The target is an RES domain-containing protein from Flavobacterium: MLVYRLGNTRYSNELMVTGAKLFGGRWNNVGTACLYTAESRALALLEYTVNVNISDIPKILSFTVIEIPDTNILELDIQVLPPNWKDFPAPSSTKIFGTNLLNTADKPIIKIPSTIVQQEYNYILNPEHSESQLFKIVNIEDFIYDTRIKS

The starting design is a 90-residue minibinder: SEKERKKRNEVLDDLEEFVKKNVDPEEREEFLKQIKLLRKFVKDPSMFVDLLEEFFRRLRRRGGVPPEILREFARRQKKKGFSKYFKLFE

Predicted starting complex, target first:
């Protein structure tokens, strides 16, 4: 199956993984490696848009298209998530929760509802899982940010 | 070069001192951990610059540091010859 990440075209694949480890995210503490992806290009764009200041949006972005297995996915129901999982800024509870899942490393892929569109999913890839070699970048697609989205 | 790596390490040393002194206590430990991780990239100039710029964006958003204090830190670093690491501040 295919998953998508929007990011600065200058950033290498190593930088995308390093960025999440270095800075943390909603579902990982600083120091825990992962890669945030979305089920669609539209959702990846929304996830990017809510997490950047308009002045920091580069002129040239790229969608990274990643092929992942459609098996060995840890699917999480909303009922098992911390009650404050949608809070902004991201709460410590979700960072600890996701870090524990990543460190347990039961499945290489964690499927979690989007905080933006709860009927749609983000896929958190564990690059330190023994099956992480199954994650394959199959395309990199240039994207010019449309300023009507965020101006 | 080894000389450029030493400069990048010096920038991080100064940044670590700055974070200890100026960042809100509840965010301080996380930013110090980020600096520790940044040191692993002093051998890769382009990745170091990109990661350092992202660090500054997050520091501005979450560090609790008045903008004028952060701009003063940047000015001092530019006077030391580190201008290329502080282009985010003009």
């Amino acid at each position: 199956m295919l998953v998508y990440r929007l990011g600065n075209t200058r950033y290498s694949n190593e930088l995308m993984v390093t960025g999440a480890k270095l800075f943390g995210g909603r579902w990982n503490n600083v120091g825990t490696a992962c890669l945030y992806t979305a089920e669609s290009r539209a959702l990846a764009l929304l996830e990017y848009t809510v997490n950047v200041n308009i002045s920091d949006i580069p002129k040239i972005l790229s969608f990274t298209v990643i092929e992942i297995p459609d098996t060995n996915i840890l699917e999480l129901d909303i009922q098992v998530l911390p009650p404050n999982w949608k809070d902004f800024p991201a709460p410590s509870s979700t960072k600890i929760f996701g870090t524990n899942l990543l460190n347990t490393a039961d499945k290489p892929i964690i499927k979690i509802p989007s905080t933006i569109v709860q009927q749609e999913y983000n896929y958190i890839l564990n690059p330190e899982h023994s099956e992480s070699q199954l994650f394959k970048i199959v395309n990199i697609e240039d994207f010019i940010y449309d300023t009507r989205i965020k101006s | 070069s080894e000389k450029e790596r030493k400069k990048r390490n010096e920038v991080l040393d100064d940044l670590e001192e700055f974070v200890k002194k100026n960042v809100d206590p509840e965010e301080r430990e996380e930013f110090l951990k980020q600096i520790k991780l940044l040191r692993k990239f002093v051998k890769d100039p382009s990745m170091f610059v990109d990661l350092l710029e992202e660090f500054f964006r997050r520091l501005r958003r979450r560090g609790g540091v008045p903008p004028e204090i952060l701009r003063e830190f940047a000015r001092r670093q530019k006077k030391k010859g580190f201008s290329k690491y502080f282009k985010l501040f003009e």

The site centres on the target's Leu15, Thr18, Leu22 and Phe23, a largely nonpolar helical patch, with Val30 on a nearby loop and Arg10, Tyr11 and Asp56 offering polar partners. The binder meets it with its second and third helices. Each round is compared with the reference, the best design so far. All structures and outcomes here are predicted by a model, and none has been checked by experiment.

## Round 1: Glu30

What does lysine in place of Glu30 do on the binder's second helix? It comes out behind in the prediction and is dropped. Glutamate rests against the target's Val30, whereas the mutant cannot be reliably placed on the target. The charge reversal may be responsible, but a contact with valine does not explain why.

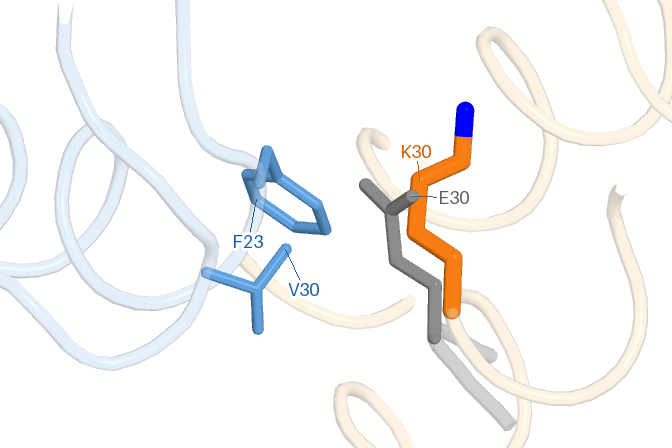
Lysine in place of binder Glu30, with the old side chain gray, the new one orange, and target Phe23 and Val30 blue. These views use one predicted model apiece and draw its polar contacts as dashes; a bond that most other predictions lack is treated as absent in the text.

## Round 2: Asp50 and Glu53

What about glutamine in place of Asp50 and aspartate in place of Glu53, on the third helix? The pair is predicted to be tolerated, and the reference stays. Gln50 loses the salt bridge to the target's Arg10 but still meets its Tyr11, suggesting that the bridge is dispensable here. Neither residue at position 53 makes lasting contact.

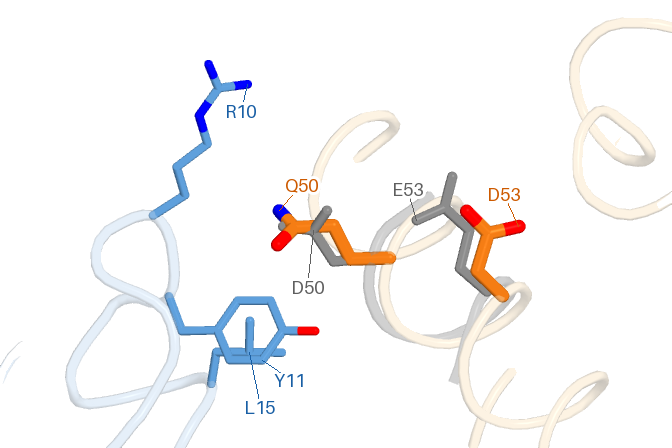
Glutamine in place of Asp50 and aspartate in place of Glu53, with target Arg10, Tyr11 and Leu15.

## Round 3: Gln34 and Leu51

How does the binder fare with aspartate in place of both Gln34 and Leu51? It ranks far lower, and both mutations are discarded. Gln34 lies against the target's Phe23 and Val30, and Leu51 against its Leu15, Thr18 and Phe23; the mutant finds no dependable position. Burying charges against this nonpolar surface is probably costly, though the two effects cannot be separated.

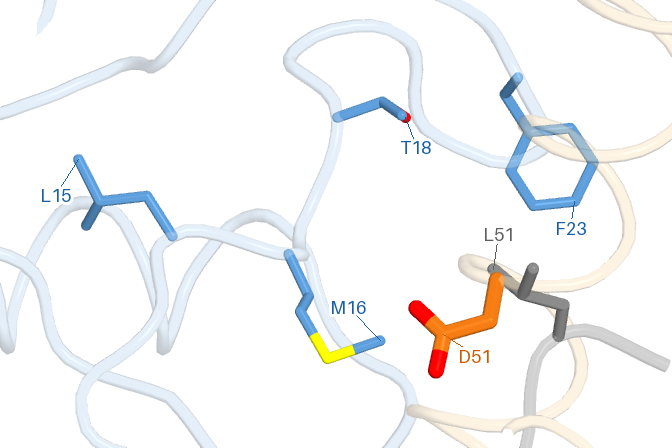
Aspartate in place of Leu51, with target Leu15, Met16, Thr18 and Phe23.

## Round 4: Gln34

And methionine in place of Gln34, alone? This outperforms the start in silico and becomes the reference. Methionine meets the same target residues, Phe23 and Val30, and its flexible, nonpolar chain plausibly suits them better than an amide. Elsewhere, binder Glu30 and Glu53 gain salt bridges to target Lys95 and Arg10 respectively, and binder Arg61 settles against target Asn51.

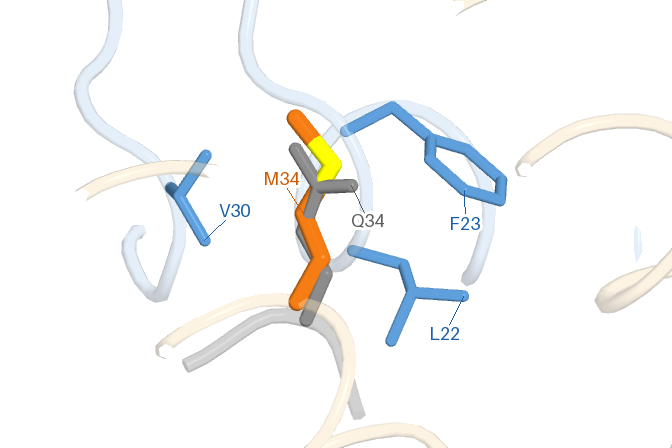
Methionine in place of Gln34, with target Leu22, Phe23 and Val30.

## Round 5: Arg57

What follows from serine in place of Arg57, on the third helix? The predicted effect is negative, so arginine stays. Although close to the target's like-charged Arg10, it hydrogen-bonds to target Tyr11 and forms a salt bridge with target Asp56. Serine offers only a hydrogen bond to that aspartate, and binder Leu51 leaves target Thr18. The lost charge pairing is a likely cause.

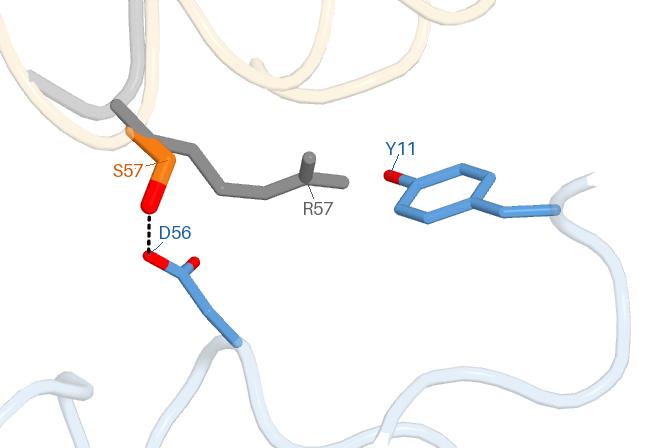
Serine in place of Arg57, with target Tyr11 and Asp56.

## Round 6: Lys33 and Phe41

How does the second helix take phenylalanine in place of Lys33 and tryptophan in place of Phe41? The design falls far behind in the prediction and is set aside. Lys33 touches the target's Val30 and hydrogen-bonds to its backbone, while Phe41 meets target Thr18. The mutant has no trustworthy arrangement on the target. Either ring may be too bulky.

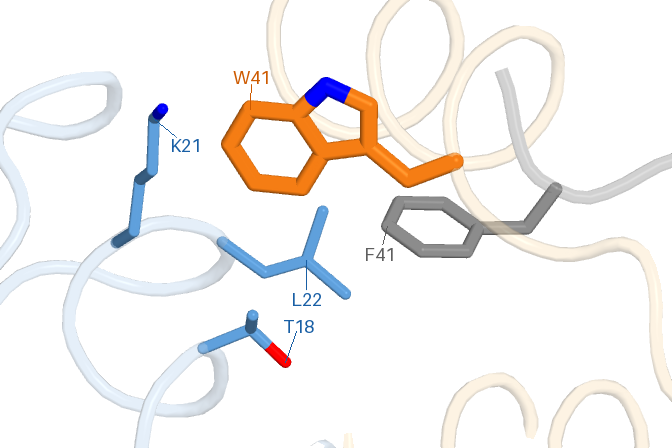
Tryptophan in place of Phe41, with target Thr18, Lys21 and Leu22.

## Round 7: Arg57 and Arg58

What happens with glutamate in place of Arg57 and methionine in place of Arg58? They underperform in silico and are not kept. The salt bridge to target Asp56 gives way to neighbouring negative charges, which presumably repel. Met58 still touches target Phe23 but lacks arginine's hydrogen bond to its backbone. Binder Glu30 and Leu51 also lose target Lys95 and Phe23, respectively.

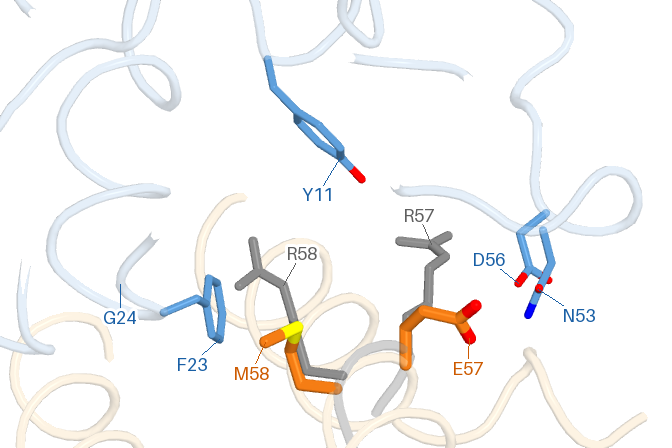
Glutamate in place of Arg57 and methionine in place of Arg58, with target residues including Phe23 and Asp56.

## Round 8: Phe41 and Leu51

Where do methionine in place of Phe41 and phenylalanine in place of Leu51 leave the design? It ranks higher and is the new reference. Met41 keeps target Thr18 and adds target Lys21. Phe51 covers the target's Thr18, Leu22 and Phe23, though not its Leu15, which leucine also reached. A better fit to this patch may explain the gain, but neither mutation can claim it alone.

Nearby, binder Met47 and Asp50 gain a contact and a hydrogen bond with target Tyr11 while losing target Glu14 and Leu15, respectively. Binder Glu30 loses its bridge to target Lys95.

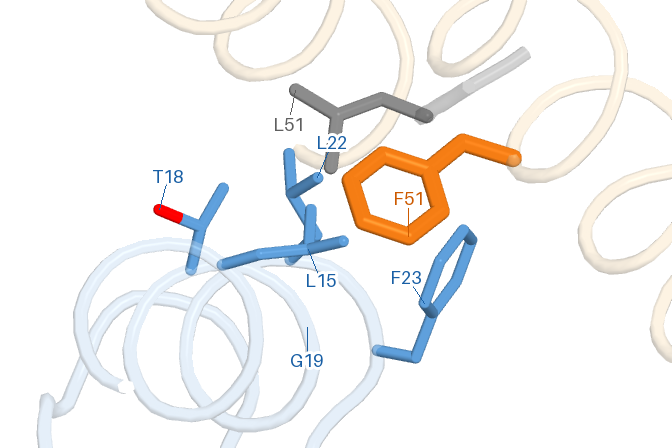
Phenylalanine in place of Leu51, with target Leu15, Thr18, Gly19, Leu22 and Phe23.

## Round 9: Leu37 and Met41

What of phenylalanine in place of Leu37 and tryptophan in place of Met41, both on the second helix? The pair is predicted to be severely damaging and is rejected. Phe37 retains the target's Leu22 and Val30 and adds its Gly31, while Trp41 keeps target Thr18 but loses target Lys21. Binder Arg62 also reaches target Pro89. Added contacts need not mean better fit, and crowding is a possible explanation.

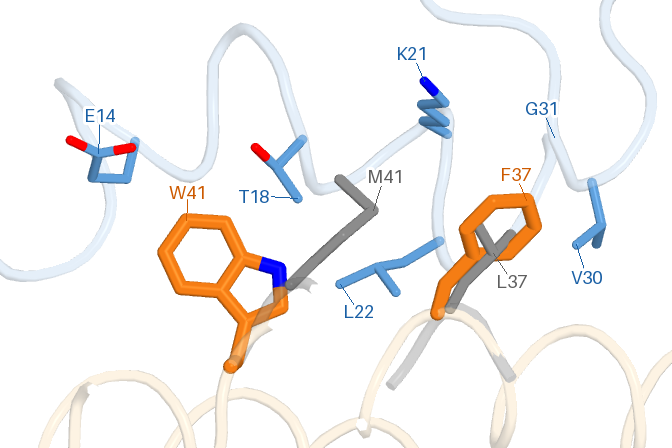
Phenylalanine in place of Leu37 and tryptophan in place of Met41, with target residues including Thr18, Lys21, Leu22 and Val30.

## Round 10: Lys7

What comes of glutamine in place of Lys7, on the first helix? The prediction is about level, and the reference is unchanged. Neither side chain steadily engages the target, which probably explains why removing the charge matters little.

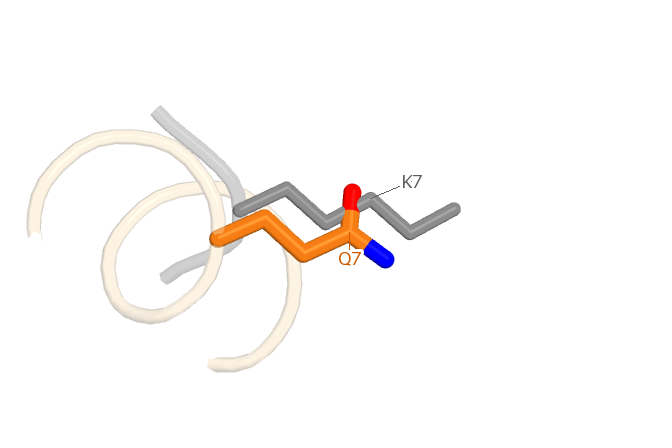
Glutamine in place of Lys7, with no target residue near enough to draw.

## Round 11: Leu37

How does isoleucine in place of Leu37 compare? It ranks lower, so leucine remains. Leucine spans the target's Leu22 and Val30, but isoleucine reaches only the former. Binder Met34 picks up target Leu22, while binder Met41 loses target Lys21. Isoleucine is the same size as leucine but branches nearer the backbone, so shape seems to matter.

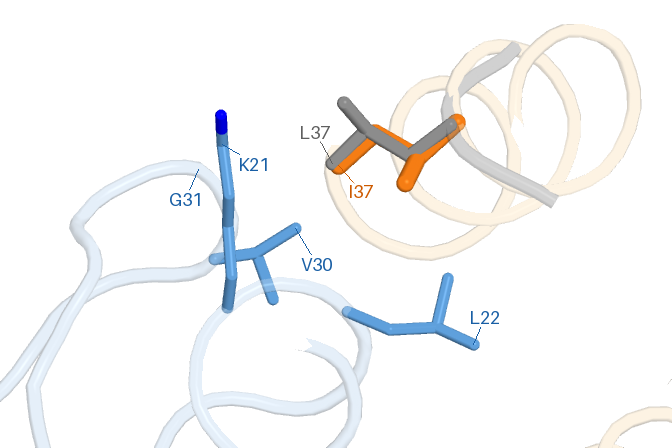
Isoleucine in place of Leu37, with target Lys21, Leu22, Val30 and Gly31.

## Round 12: Leu37

And valine in place of Leu37? The predicted effect is strongly negative, and the reference stands. Valine likewise keeps target Leu22 and misses target Val30. Binder Lys33 loses its hydrogen bond to that residue's backbone, and binder Met47 parts from target Tyr11. Shortening an early-branching side chain plausibly worsens the lack of reach.

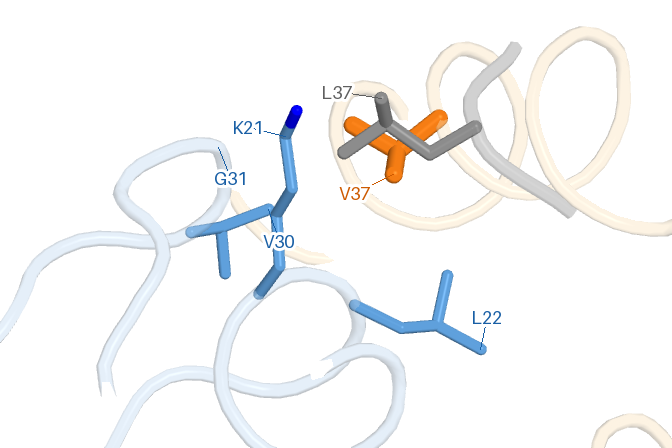
Valine in place of Leu37, with target Lys21, Leu22, Val30 and Gly31.

## Round 13: Lys33 and Phe55

What do leucine in place of Lys33 and tyrosine in place of Phe55 bring? They come out ahead in the prediction, and both enter the reference. Leu33 gives up the backbone hydrogen bond but stays against target Val30, a natural nonpolar partner. On the third helix, Tyr55 rests on target Phe23, which Phe55 only grazes, and binder Phe51 gains target Gly19. Improved packing at either mutated position could be responsible.

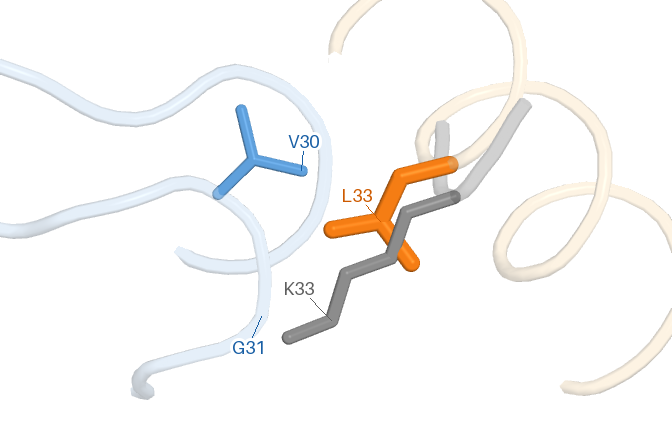
Leucine in place of Lys33, with target Val30 and Gly31.

## Round 14: Arg5

What is the effect of glutamate in place of Arg5? It is roughly neutral in silico and is not carried forward. This first-helix position has no persistent target contact before or after, so the reversed charge apparently goes unnoticed at the interface.

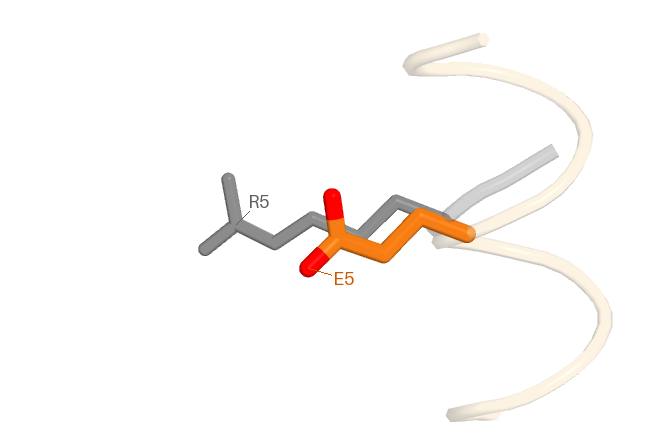
Glutamate in place of Arg5, with no target residue close enough to show.

## Round 15: Tyr55 and Arg57

How do phenylalanine in place of Tyr55 and asparagine in place of Arg57 perform? They rank lower, and neither is adopted. Phe55 merely brushes target Phe23, where tyrosine makes fuller contact, and Asn57 trades the salt bridge with target Asp56 for a hydrogen bond. That trade echoes serine's, although either mutation could contribute.

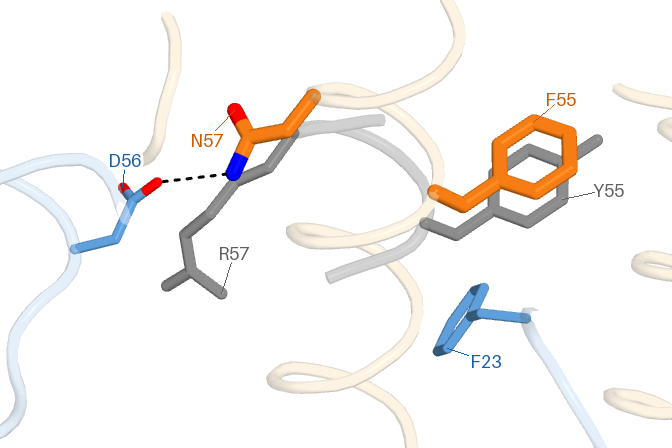
Phenylalanine in place of Tyr55 and asparagine in place of Arg57, with target Phe23 and Asp56.

## Round 16: Met41

What should we expect from lysine in place of Met41? It is predicted to be damaging, and methionine stays. Methionine lies against the target's Thr18 and Lys21; lysine loses that packing and brings a positive charge close to the latter, making repulsion a reasonable inference. Binder Phe51 also loses target Thr18.

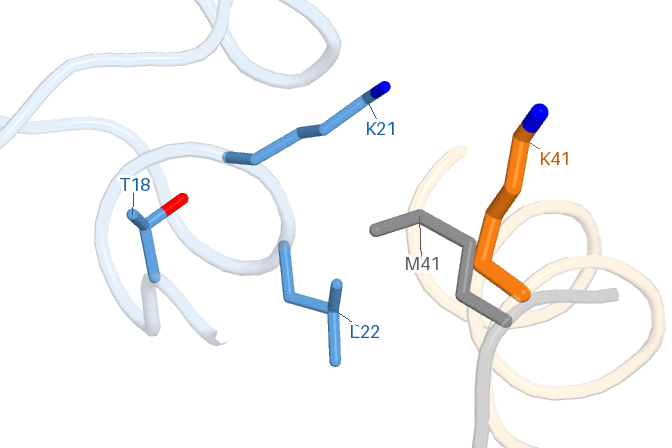
Lysine in place of Met41, with target Thr18, Lys21 and Leu22.

## Round 17: Ser46 and Arg57

How does the third helix respond to glutamine in place of Ser46 and lysine in place of Arg57? The design ranks about the same, so the reference is retained. Ser46 skims target Tyr11, whereas Gln46 leans on target Arg10. Lys57 preserves both the packing and the salt bridge with target Asp56, suggesting that either long, positive side chain serves.

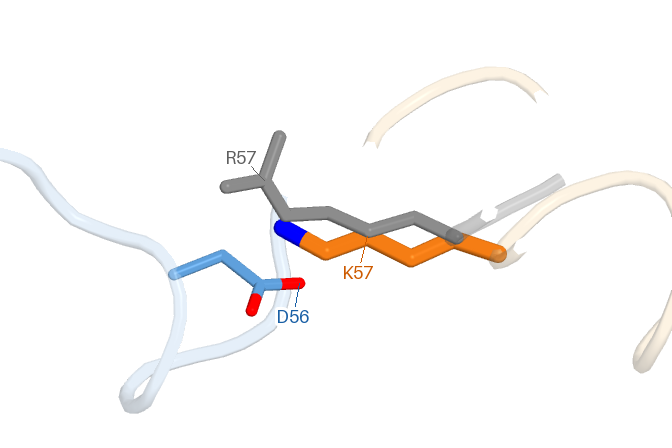
Lysine in place of Arg57, with target Asp56.

## What the target asks of a binder

The best design overall ranks far higher than the start in the prediction: SEKERKKRNEVLDDLEEFVKKNVDPEEREEFLLMIKLLRKMVKDPSMFVDFLEEYFRRLRRRGGVPPEILREFARRQKKKGFSKYFKLFE

It carries leucine in place of Lys33, methionine in place of both Gln34 and Phe41, phenylalanine in place of Leu51 and tyrosine in place of Phe55. Its interface is modelled with confidence.

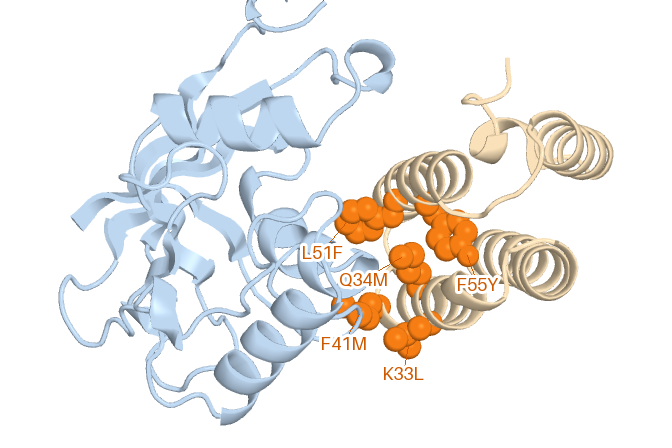
The final complex, with the target pale blue, the binder pale orange and side chains that differ from the start as orange spheres.

The predictions favor a well-fitted, largely nonpolar face over the target's Thr18, Leu22, Phe23 and Val30. On the binder, the clearest evidence supports methionine at 34 and leucine at 37, each examined through single mutations. Met41 with Phe51, and Leu33 with Tyr55, are favored as pairs. Beside this core, the predictions favor a long, positive side chain at 57 facing target Asp56. Binder Arg58 holds the backbone of target Phe23, though its own contribution is not isolated, while the salt bridge from binder Asp50 appears optional.

On the binder, the predictions argue against lysine at 30 or 41, isoleucine or valine at 37, and giving up the positive charge at 57. They also disfavor aspartates together at 34 and 51, and tryptophan at 41 combined with phenylalanine at 33 or 37. Across the nonpolar patch, they favor side chains whose shape and reach match the surface over those that simply add bulk.